# Nanobody design against the PTS system glucose-specific EIIA component from Succinivibrionaceae

Target sequence, numbered from 1: MGFLDKLLGKKAVEPIQIFAPLNGAILERQEIPDPTFSDEVLGPTLCFKPEGDDQTIYAPCDGVISQIFKTAHAVTITSKDKVEILIHVGINTVDLKGQGFEAYVHDDQEVKAGQPLIRFDSKVIADAGLCGYVPFVILNASDYATCQFVTPQPITTKDVVCTLTAKEE

Starting nanobody sequence, numbered straight through from 1: EVQLVESGGGLVQAGGSLRLSCAASGSTDGLELMRWYRQAPGKQRELVASINRSGDTNYVDSVKGRFTISRDNAENTLYLQMNSLKPEDTAVYYCWDMITTDDVSTYWGQGTQVTVSS

Here is the predicted structure of the unmutated complex.
């Protein structure tokens, strides 16, 4: 960064970091068998595959629960940086009518990154013949200058999976 | 369950204005993220504007300063005020509510046609 850039007030913008909501892997977005998610109709989307015995969705950021769905298969969170995130456990899993899901949180609850939000039962989902992948959507990505995902890879809840930068005013 | 019905479209000359309405039937307490989308012939459906439960709004760049999204909880209605209309705004306009069927909405109604003549 040159002298002129500093004179014009160009500063490095600190990125907003969003963590993985589960332990498992990121898959190609196109593996989600629902075009609403795979075509990014709602916003930029990651596909998570839960792995191992830990069947829990964790808060990906500090923030507030905007809504926990009635059947506890999905949740929306607004981060402290105003990033709006949808986490949807499985595909068509609303049809289970809450079977196999338990919410640890309620609407308007403050949460911290790594805090448990939803317990899900992968066997209940699989026994119903439903896909257990977890779409993860940045609903308001257009409010930010950049929204970048990591590539498909194994992850834990300690890994950053999305970075955003604020728009300059 | 909530049903959303769009209205207010029509034919208008460039530079004109229209106000779209989206009537919600059923319970609207705690309505979540609401949006207007549009789809021009041969193109993908695209986001136009959003308003969240806190009243924060977002717009695609091509409509900023010309369109205003709002909601009226007393009448259970979502609005899109469209000013300074351009021919490229010609499309079918759809409203959307994130939780209209117990889940993330995948249902799209018939929408309301907006046609802007040059």
């Amino acid at each position: 960064m040159g002298f002129l850039d500093k004179l014009l007030g160009k500063k490095a913008v600190e990125p907003i970091q969003i963590f993985a909501p589960l332990n498992g892997a990121i898959l190609e977005r196109q593996e989600i068998p629902d075009p609403t998610f795979s075509d990014e109709v709602l916003g930029p989307t990651l596909c998570f595959k839960p792995e191992g015995d830990d069947q829990t969705i964790y808060a990906p950021c500090d923030g507030v629960i905007s809504q926990i769905f009635k059947t506890a298969h999905a949740v929306t969170i607004t981060s402290k940086d105003k990033v709006e995130i949808l986490i949807h456990v499985g595909i068509n899993t609303v049809d289970l009518k809450g079977q196999g899901f338990e919410a640890y949180v309620h609407d308007d609850q403050e949460v911290k990154a790594g805090q448990p939000l939803i317990r899900f039962d992968s066997k209940v989902i699989a026994d119903a013949g439903l896909c257990g992948y977890v779409p993860f959507v940045i609903l308001n990505a257009s409010d930010y200058a950049t929204c970048q995902f990591v590539t498909p890879q194994p992850i834990t809840t300690k890994d950053v999976v999305c970075t955003l930068t604020a728009k300059e005013e | 369950e909530v049903q959303l019905v769009e209205s207010g479209g029509g034919l208008v000359q460039a530079g004109g204005s229209l106000r779209l309405s989206c009537a919600a039937s059923g319970s609207t307490d705690g309505l979540e993220l609401m949006r207007w989308y549009r789809q021009a012939p041969g193109k993908q459906r695209e986001l136009v504007a959003s308003i969240n439960r806190s009243g924060d709004t977002n717009y695609v760049d091509s409509v900023k300063g010309r369109f205003t999204i709002s909601r009226d909880n007393a009448e259970n209605t979502l609005y899109l005020q469209m000013n300074s209309l351009k021919p490229e705004d010609t499309a079918v306009y759809y409203c959307w509510d994130m939780i209209t069927t117990d889940d993330v909405s995948t249902y799209w109604g018939q929408g309301t046609q907006v046609t802007v003549s040059s």

Everything said here about structure, contacts and binding is computed with a structural model; the effects are likely, but none has been verified by experiment.

## The tip of CDR2 and the end of CDR3

The first design carries R53K, in CDR2. In the parent sequence, which here is the starting sequence, R53 forms a salt bridge with D108 of the target. The mutation keeps the positive charge but changes the shape and reach of the side chain.

In the presence of R53K, predicted binding to the target appears unaffected. K53 makes no lasting contact with the target, and T106 in CDR3 no longer rests against the target's T36. Since the salt bridge disappears at no visible cost, it probably contributes little in this context. The parent sequence stays as it is, with R53.

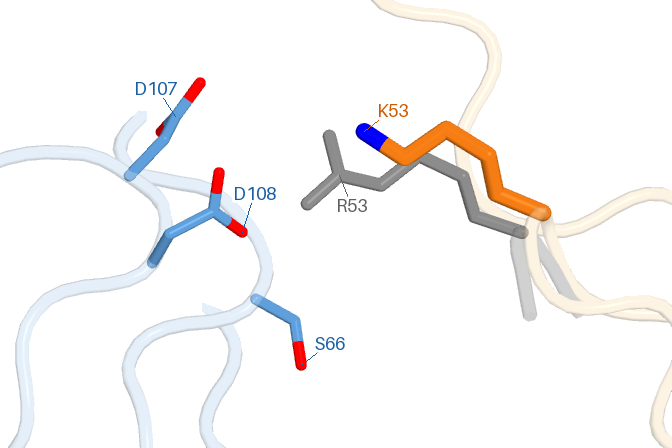
Close-up of R53K with target residues S66, D107 and D108; the old side chain is gray, the new one orange and the target's residues blue. Throughout, dashed lines are the polar contacts of just the one model drawn; some don't hold up in repeat predictions, and the text doesn't count them.

The next design combines S54F in CDR2 with T106V near the end of CDR3. In the parent, S54 has no lasting contact with the target, while T106 rests against T36.

Modeling suggests that, upon S54F and T106V, the binder gains affinity for the target. F54 now lies against S66, and V106 sits against V41. Elsewhere in CDR3, M98 reaches L42, and T100 hydrogen-bonds to Q67 through both its backbone and its side chain, although L33 loses its contact with L139. Added nonpolar surface probably helps, but the two mutations arrive together and neither can be credited alone. Both are carried forward into the new parent sequence.

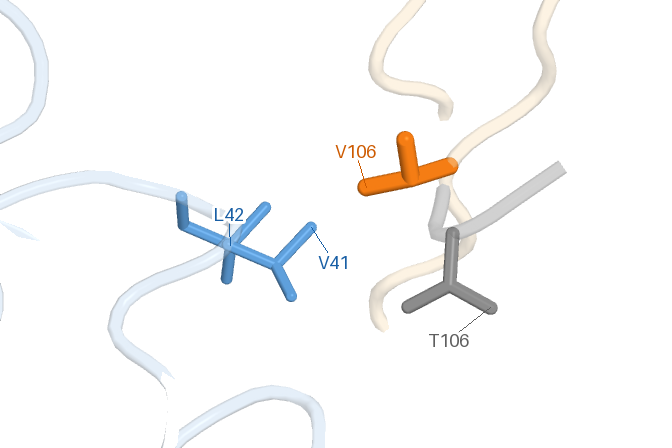
Close-up of T106V with target residues V41 and L42, the old binder laid onto the new pose.

## The middle of CDR3

Two neighboring CDR3 residues change in this design: D103N and V104G. In the parent, D103 hydrogen-bonds to the target's H73 and H88 and also lies against both histidines and V94. V104 sits among the nonpolar side chains of L42, F69 and L86.

If D103N and V104G are introduced, the predicted verdict for binding is impairment. The whole pose shifts. N103 has only glancing contact with V94 and D95, and G104 with N92 and V94. T100 loses its hydrogen bonds to Q67 and M98 its contact with L42, while L33 regains L139 and Y37 gains contacts with V41. Glycine has no side chain to replace valine's nonpolar contacts, and asparagine lacks aspartate's charge; the pair does not show which loss matters more. The parent sequence keeps D103 and V104.

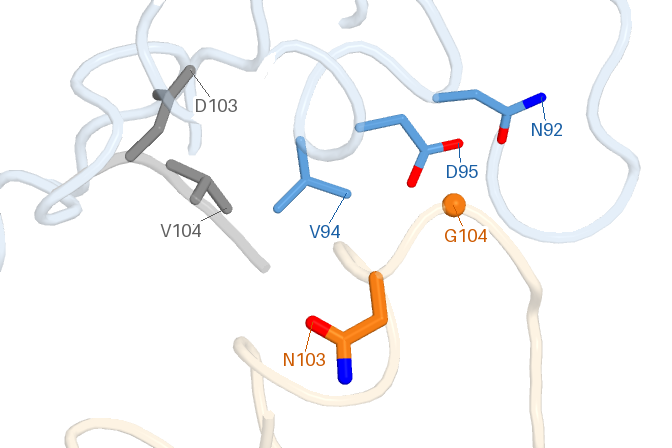
Close-up of D103N and V104G with target residues N92, V94 and D95, the old binder laid onto the new pose.

M98W enlarges another nonpolar CDR3 residue. In the parent, M98 rests against L42 and L139 of the target.

With M98W in place, the binder is predicted to underperform the parent. W98 still touches the same two leucines, so the direct contact is not what is lost. Instead, R35 gives up its hydrogen bonds to the backbones of L42 and L139, and N52 its hydrogen bond to E84. The bulkier tryptophan may be disturbing its surroundings. M98 is retained.

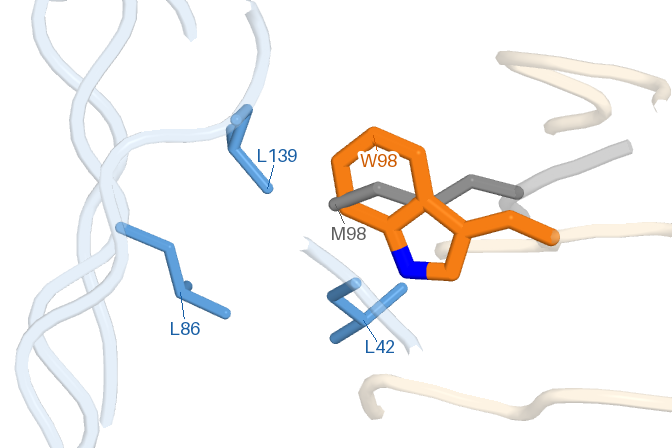
Close-up of M98W with target residues L42, L86 and L139.

## CDR1 and its CDR3 neighbors

This design changes CDR1 through E32Y. In the parent, E32 has only marginal contact with S66, Q67 and T76 of the target.

In the presence of E32Y, predicted binding to the target appears strongly enhanced. Y32 lies against S66 and T76 and hydrogen-bonds to T76, while R53 gains a hydrogen bond to Q67. A likely reason is that tyrosine offers a broad aromatic surface along with a polar group, where glutamate makes little use of the same spot. Y32 joins the parent sequence.

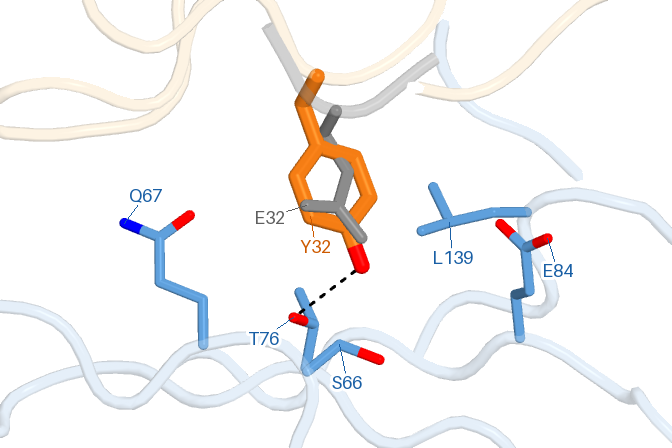
Close-up of E32Y with target residues S66, Q67, T76, E84 and L139.

D102E lengthens an acidic CDR3 side chain while keeping its charge. In the parent, D102 is close to F69, K70, T71, H73 and V94, but only lightly in contact with them.

Modeling suggests that, upon D102E, the binder retains its affinity for the target. E102 has similarly light contacts with F69, T71, H73 and V94, and W96 now reaches V41. With charge preserved and no strong contact at stake, a neutral result is unsurprising. D102 remains in the parent.

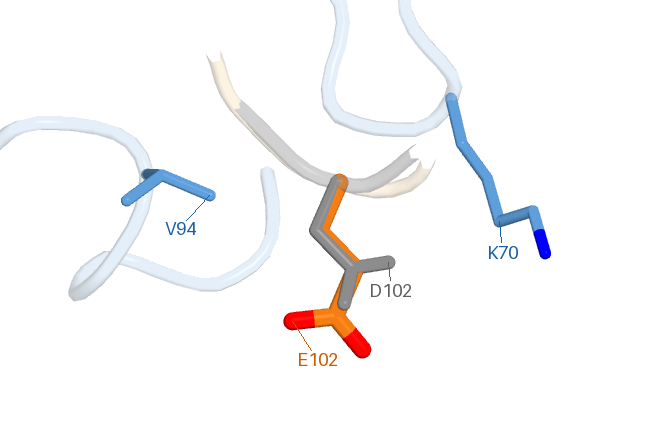
Close-up of D102E with target residues K70 and V94.

Two CDR3 positions become aromatic in the next design, T100F and V106Y. In the parent, T100 hydrogen-bonds to Q67 through both backbone and side chain and rests against F69. V106 lies against V41.

If T100F and V106Y are introduced, the predicted verdict for binding is impairment. F100 touches Q67, F69 and T76, and Y106 touches T36, V41 and L42, so nonpolar contact actually grows. However, both T100 hydrogen bonds to Q67 vanish, Y32 swaps its contacts with T76 for others with E84 and L139, and R35 loses its hydrogen bond to the backbone of L42. Phenylalanine cannot replace threonine's side-chain hydrogen bond, which may be part of the cost, but the effects of the two mutations cannot be separated. Neither is kept.

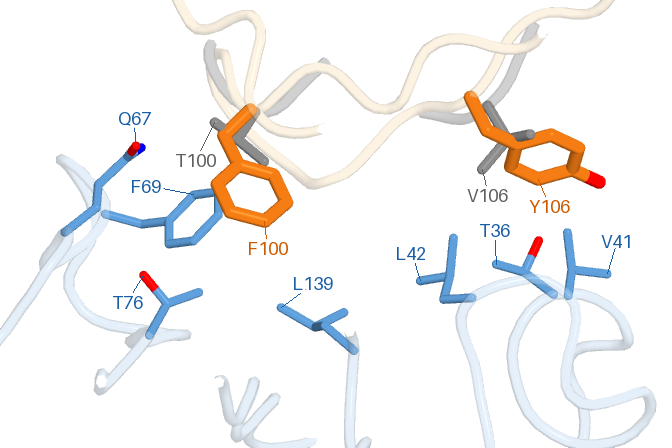
Close-up of T100F and V106Y with target residues T36, V41, L42, Q67, F69, T76 and L139.

D103R replaces an acidic residue with a basic one. D103 in the parent hydrogen-bonds to H73 and H88 and lies against both, as well as V94.

With D103R in place, the binder is predicted to underperform the parent by a wide margin. The pose shifts, and R103 is left with slight contact to F69 and V94 only. R53 forms a salt bridge with D108 and touches S66, and Y32 hydrogen-bonds to E84, but these gains do not make up for the change. The likely cause is the loss of an acidic partner for the two histidines. D103 stays.

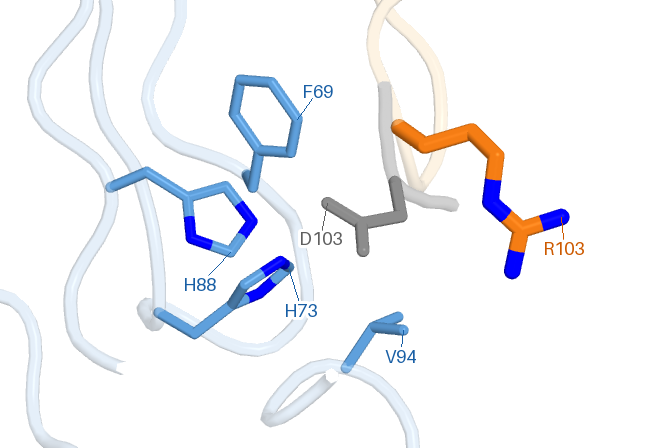
Close-up of D103R with target residues F69, H73, H88 and V94.

## Position 33 in CDR1

L33R puts a long, positively charged side chain next to Y32. In the parent, L33 has only slight contact with L139 of the target.

In the presence of L33R, predicted binding to the target appears enhanced. R33 forms a salt bridge with E84. The opposite charges offer a simple explanation: leucine has nothing to offer an acidic residue, whereas arginine does. R33 is carried forward.

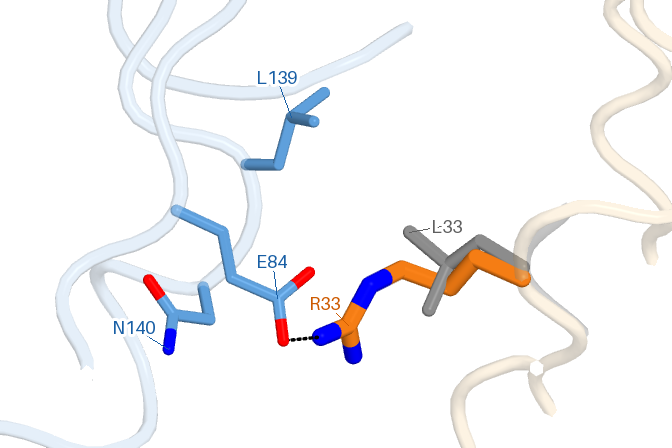
Close-up of L33R with target residues E84, L139 and N140.

R33K then tests the other common basic residue at the same position. The parent's R33 holds the salt bridge with E84.

Modeling suggests that, upon R33K, the binder retains its affinity for the target. K33 forms the same salt bridge, which supports the idea that positive charge is what counts here, more than the exact side chain. With nothing gained, the parent keeps R33.

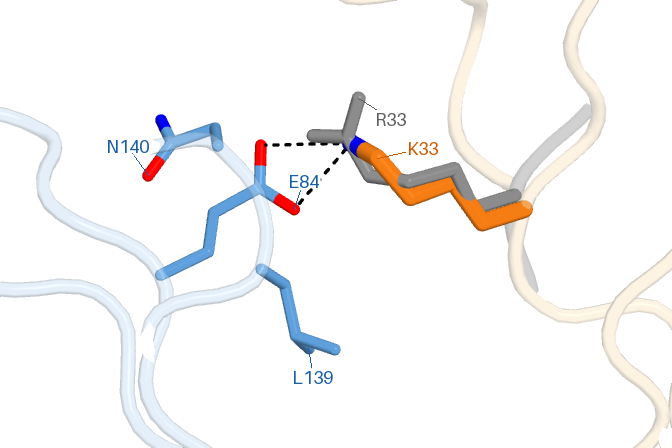
Close-up of R33K with target residues E84, L139 and N140.

## T100, T101 and D102 in CDR3

T100S removes a single methyl group. In the parent, T100 hydrogen-bonds to Q67 through its backbone and its side chain, and rests against F69.

If T100S is introduced, the predicted verdict for binding is severe impairment. S100 keeps the side-chain hydrogen bond and the contact with F69, but the backbone hydrogen bond is gone. Farther away, R33 trades its salt bridge with E84 for one with D143, and R35 loses its hydrogen bonds to the backbones of L42 and L139. Serine's smaller size may hold this part of the loop less firmly, though the local contacts alone do not account for so large a drop. T100 stays in the parent.

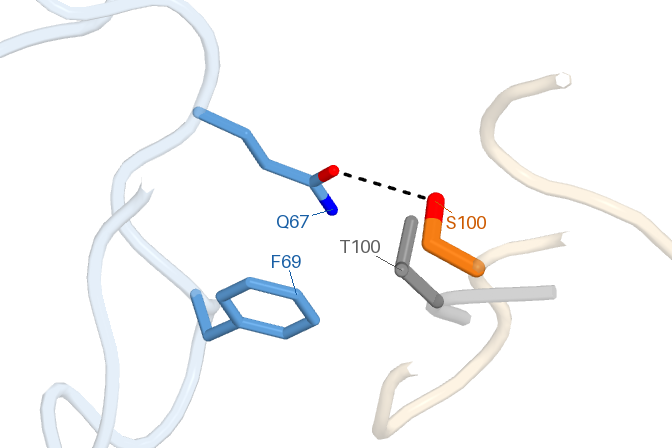
Close-up of T100S with target residues Q67 and F69.

T101S makes the same exchange one residue along. T101 has no lasting contact with the target in the parent.

With T101S in place, the binder is predicted to match the parent. S101 also makes no lasting contact, so a small change in size has little to act on. The parent sequence is unchanged.

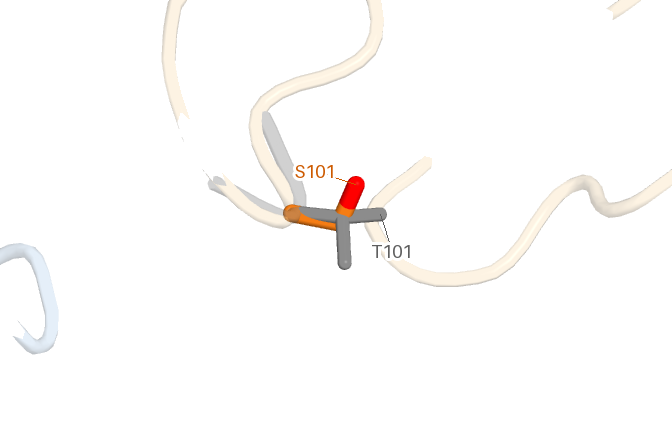
Close-up of T101S, with no target residue close enough to be drawn.

D102E returns in the context of Y32 and R33. In this parent, D102 forms a salt bridge with the target's K70.

In the presence of D102E, predicted binding to the target again appears unaffected. E102 loses the salt bridge and has only light contacts with F69, T71, H73 and V94, and N58 in CDR2 loses its hydrogen bond to D143. The contacts suggest a penalty that the prediction does not show, so the K70 salt bridge probably carries little weight. D102 is retained.

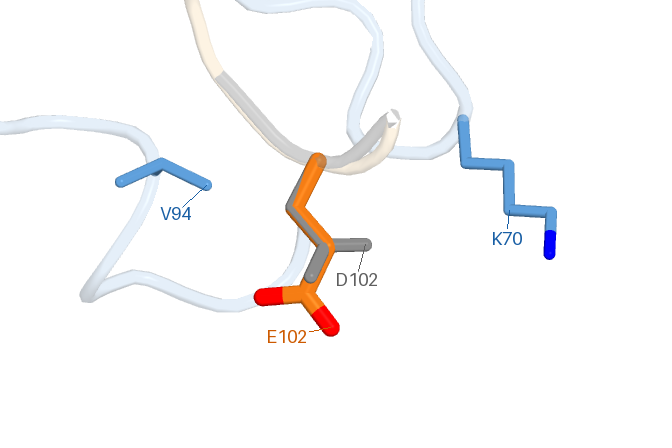
Close-up of D102E with target residues K70 and V94.

## Contacts around S66 and the two histidines

Y32S tests CDR1 again with a small polar residue. The parent's Y32 lies against S66 and T76 and hydrogen-bonds to T76.

Modeling suggests that, upon Y32S, the binder loses affinity for the target. S32 makes no lasting contact, and F54 in CDR2 no longer rests against S66. Serine is probably too small to replace tyrosine's aromatic surface. Y32 stays.

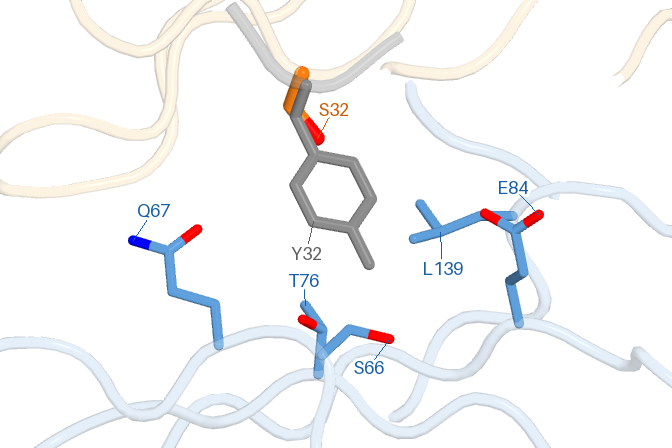
Close-up of Y32S with target residues S66, Q67, T76, E84 and L139.

D103L replaces the acidic CDR3 residue with a nonpolar one. As before, the parent's D103 hydrogen-bonds to H73 and H88 and lies against both and V94.

If D103L is introduced, the predicted verdict for binding is severe impairment. L103 keeps its contact with V94 but loses both histidines. Y32 turns from T76 to E84 and L139, and F54 comes away from S66. Leucine cannot hydrogen-bond through its side chain, which likely explains much of the loss. D103 remains.

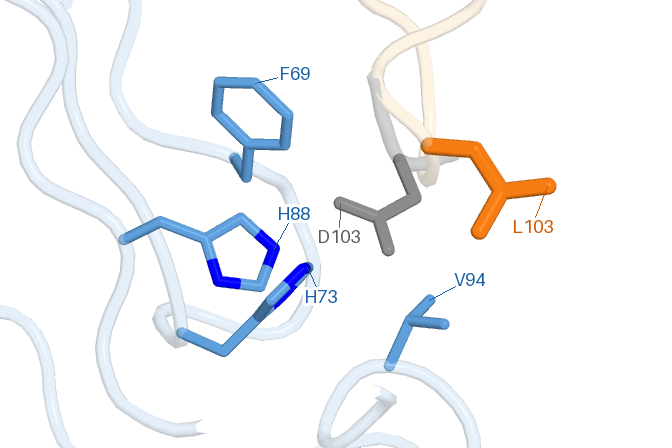
Close-up of D103L with target residues F69, H73, H88 and V94.

R53A cuts a CDR2 side chain back to a methyl group. In this parent, R53 hydrogen-bonds to the backbone of S66.

With R53A in place, the binder is predicted to underperform the parent. A53 makes no lasting contact, and a new hydrogen bond from N58 to S142 does not compensate. Alanine's side chain is too short and nonpolar to replace the lost hydrogen bond, a plausible reason for the decline. The parent sequence keeps R53.

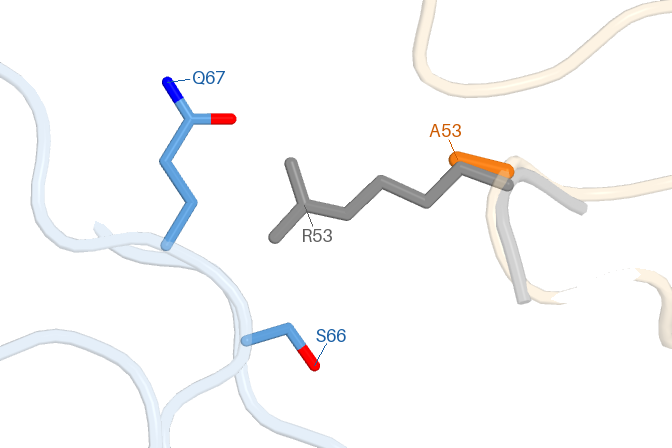
Close-up of R53A with target residues S66 and Q67.

## The resulting sequence

The best predicted design carries E32Y, L33R, S54F and T106V, and is modeled as a far stronger binder than the starting nanobody: EVQLVESGGGLVQAGGSLRLSCAASGSTDGLYRMRWYRQAPGKQRELVASINRFGDTNYVDSVKGRFTISRDNAENTLYLQMNSLKPEDTAVYYCWDMITTDDVSVYWGQGTQVTVSS

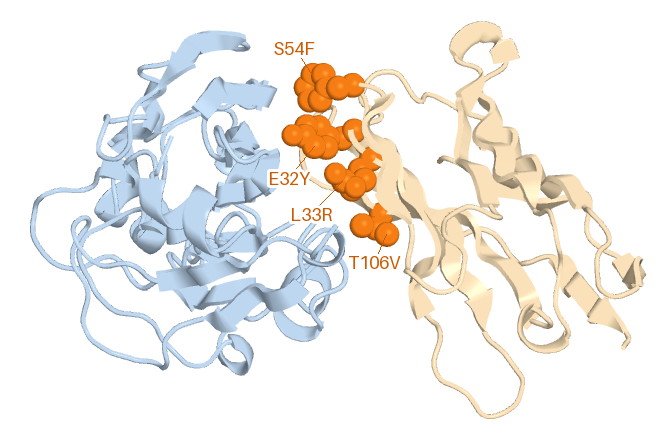
The whole final complex, with the target in pale blue, the binder in pale orange and the side chains that differ from the start shown as orange spheres.

## What this target wants from a binder

The predictions favor an acidic residue at position 103, facing H73 and H88. Arginine and leucine there both bring large predicted losses; asparagine also accompanies a loss, though V104G is present in the same design. Position 100 favors threonine, beside Q67 and F69. Even serine is heavily penalized, while the evidence against phenylalanine is tied up with V106Y.

In CDR1, position 32 favors a tyrosine against S66 and T76; glutamate and serine both do worse. Position 33 favors a positive charge facing E84, and arginine and lysine serve equally well. In CDR2, arginine at position 53 is preferred to alanine in the later context, while lysine costs nothing in the starting one.

Nonpolar side chains suit the surface formed by V41, L42, F69, L86 and L139, but more bulk is not automatically better: M98W is predicted to weaken binding despite keeping its contacts. F54 and V106 help as a pair, with their separate shares unknown, and V104 appears useful but is never tested alone. Positions 101 and 102 tolerate the conservative changes tried.

The predictions therefore advise against removing the acidic group at 103, trimming T100 or Y32, or enlarging M98. Two untested spots may merit attention: D56 lies near the target's E84, and K64 near its K167, each pairing like charges.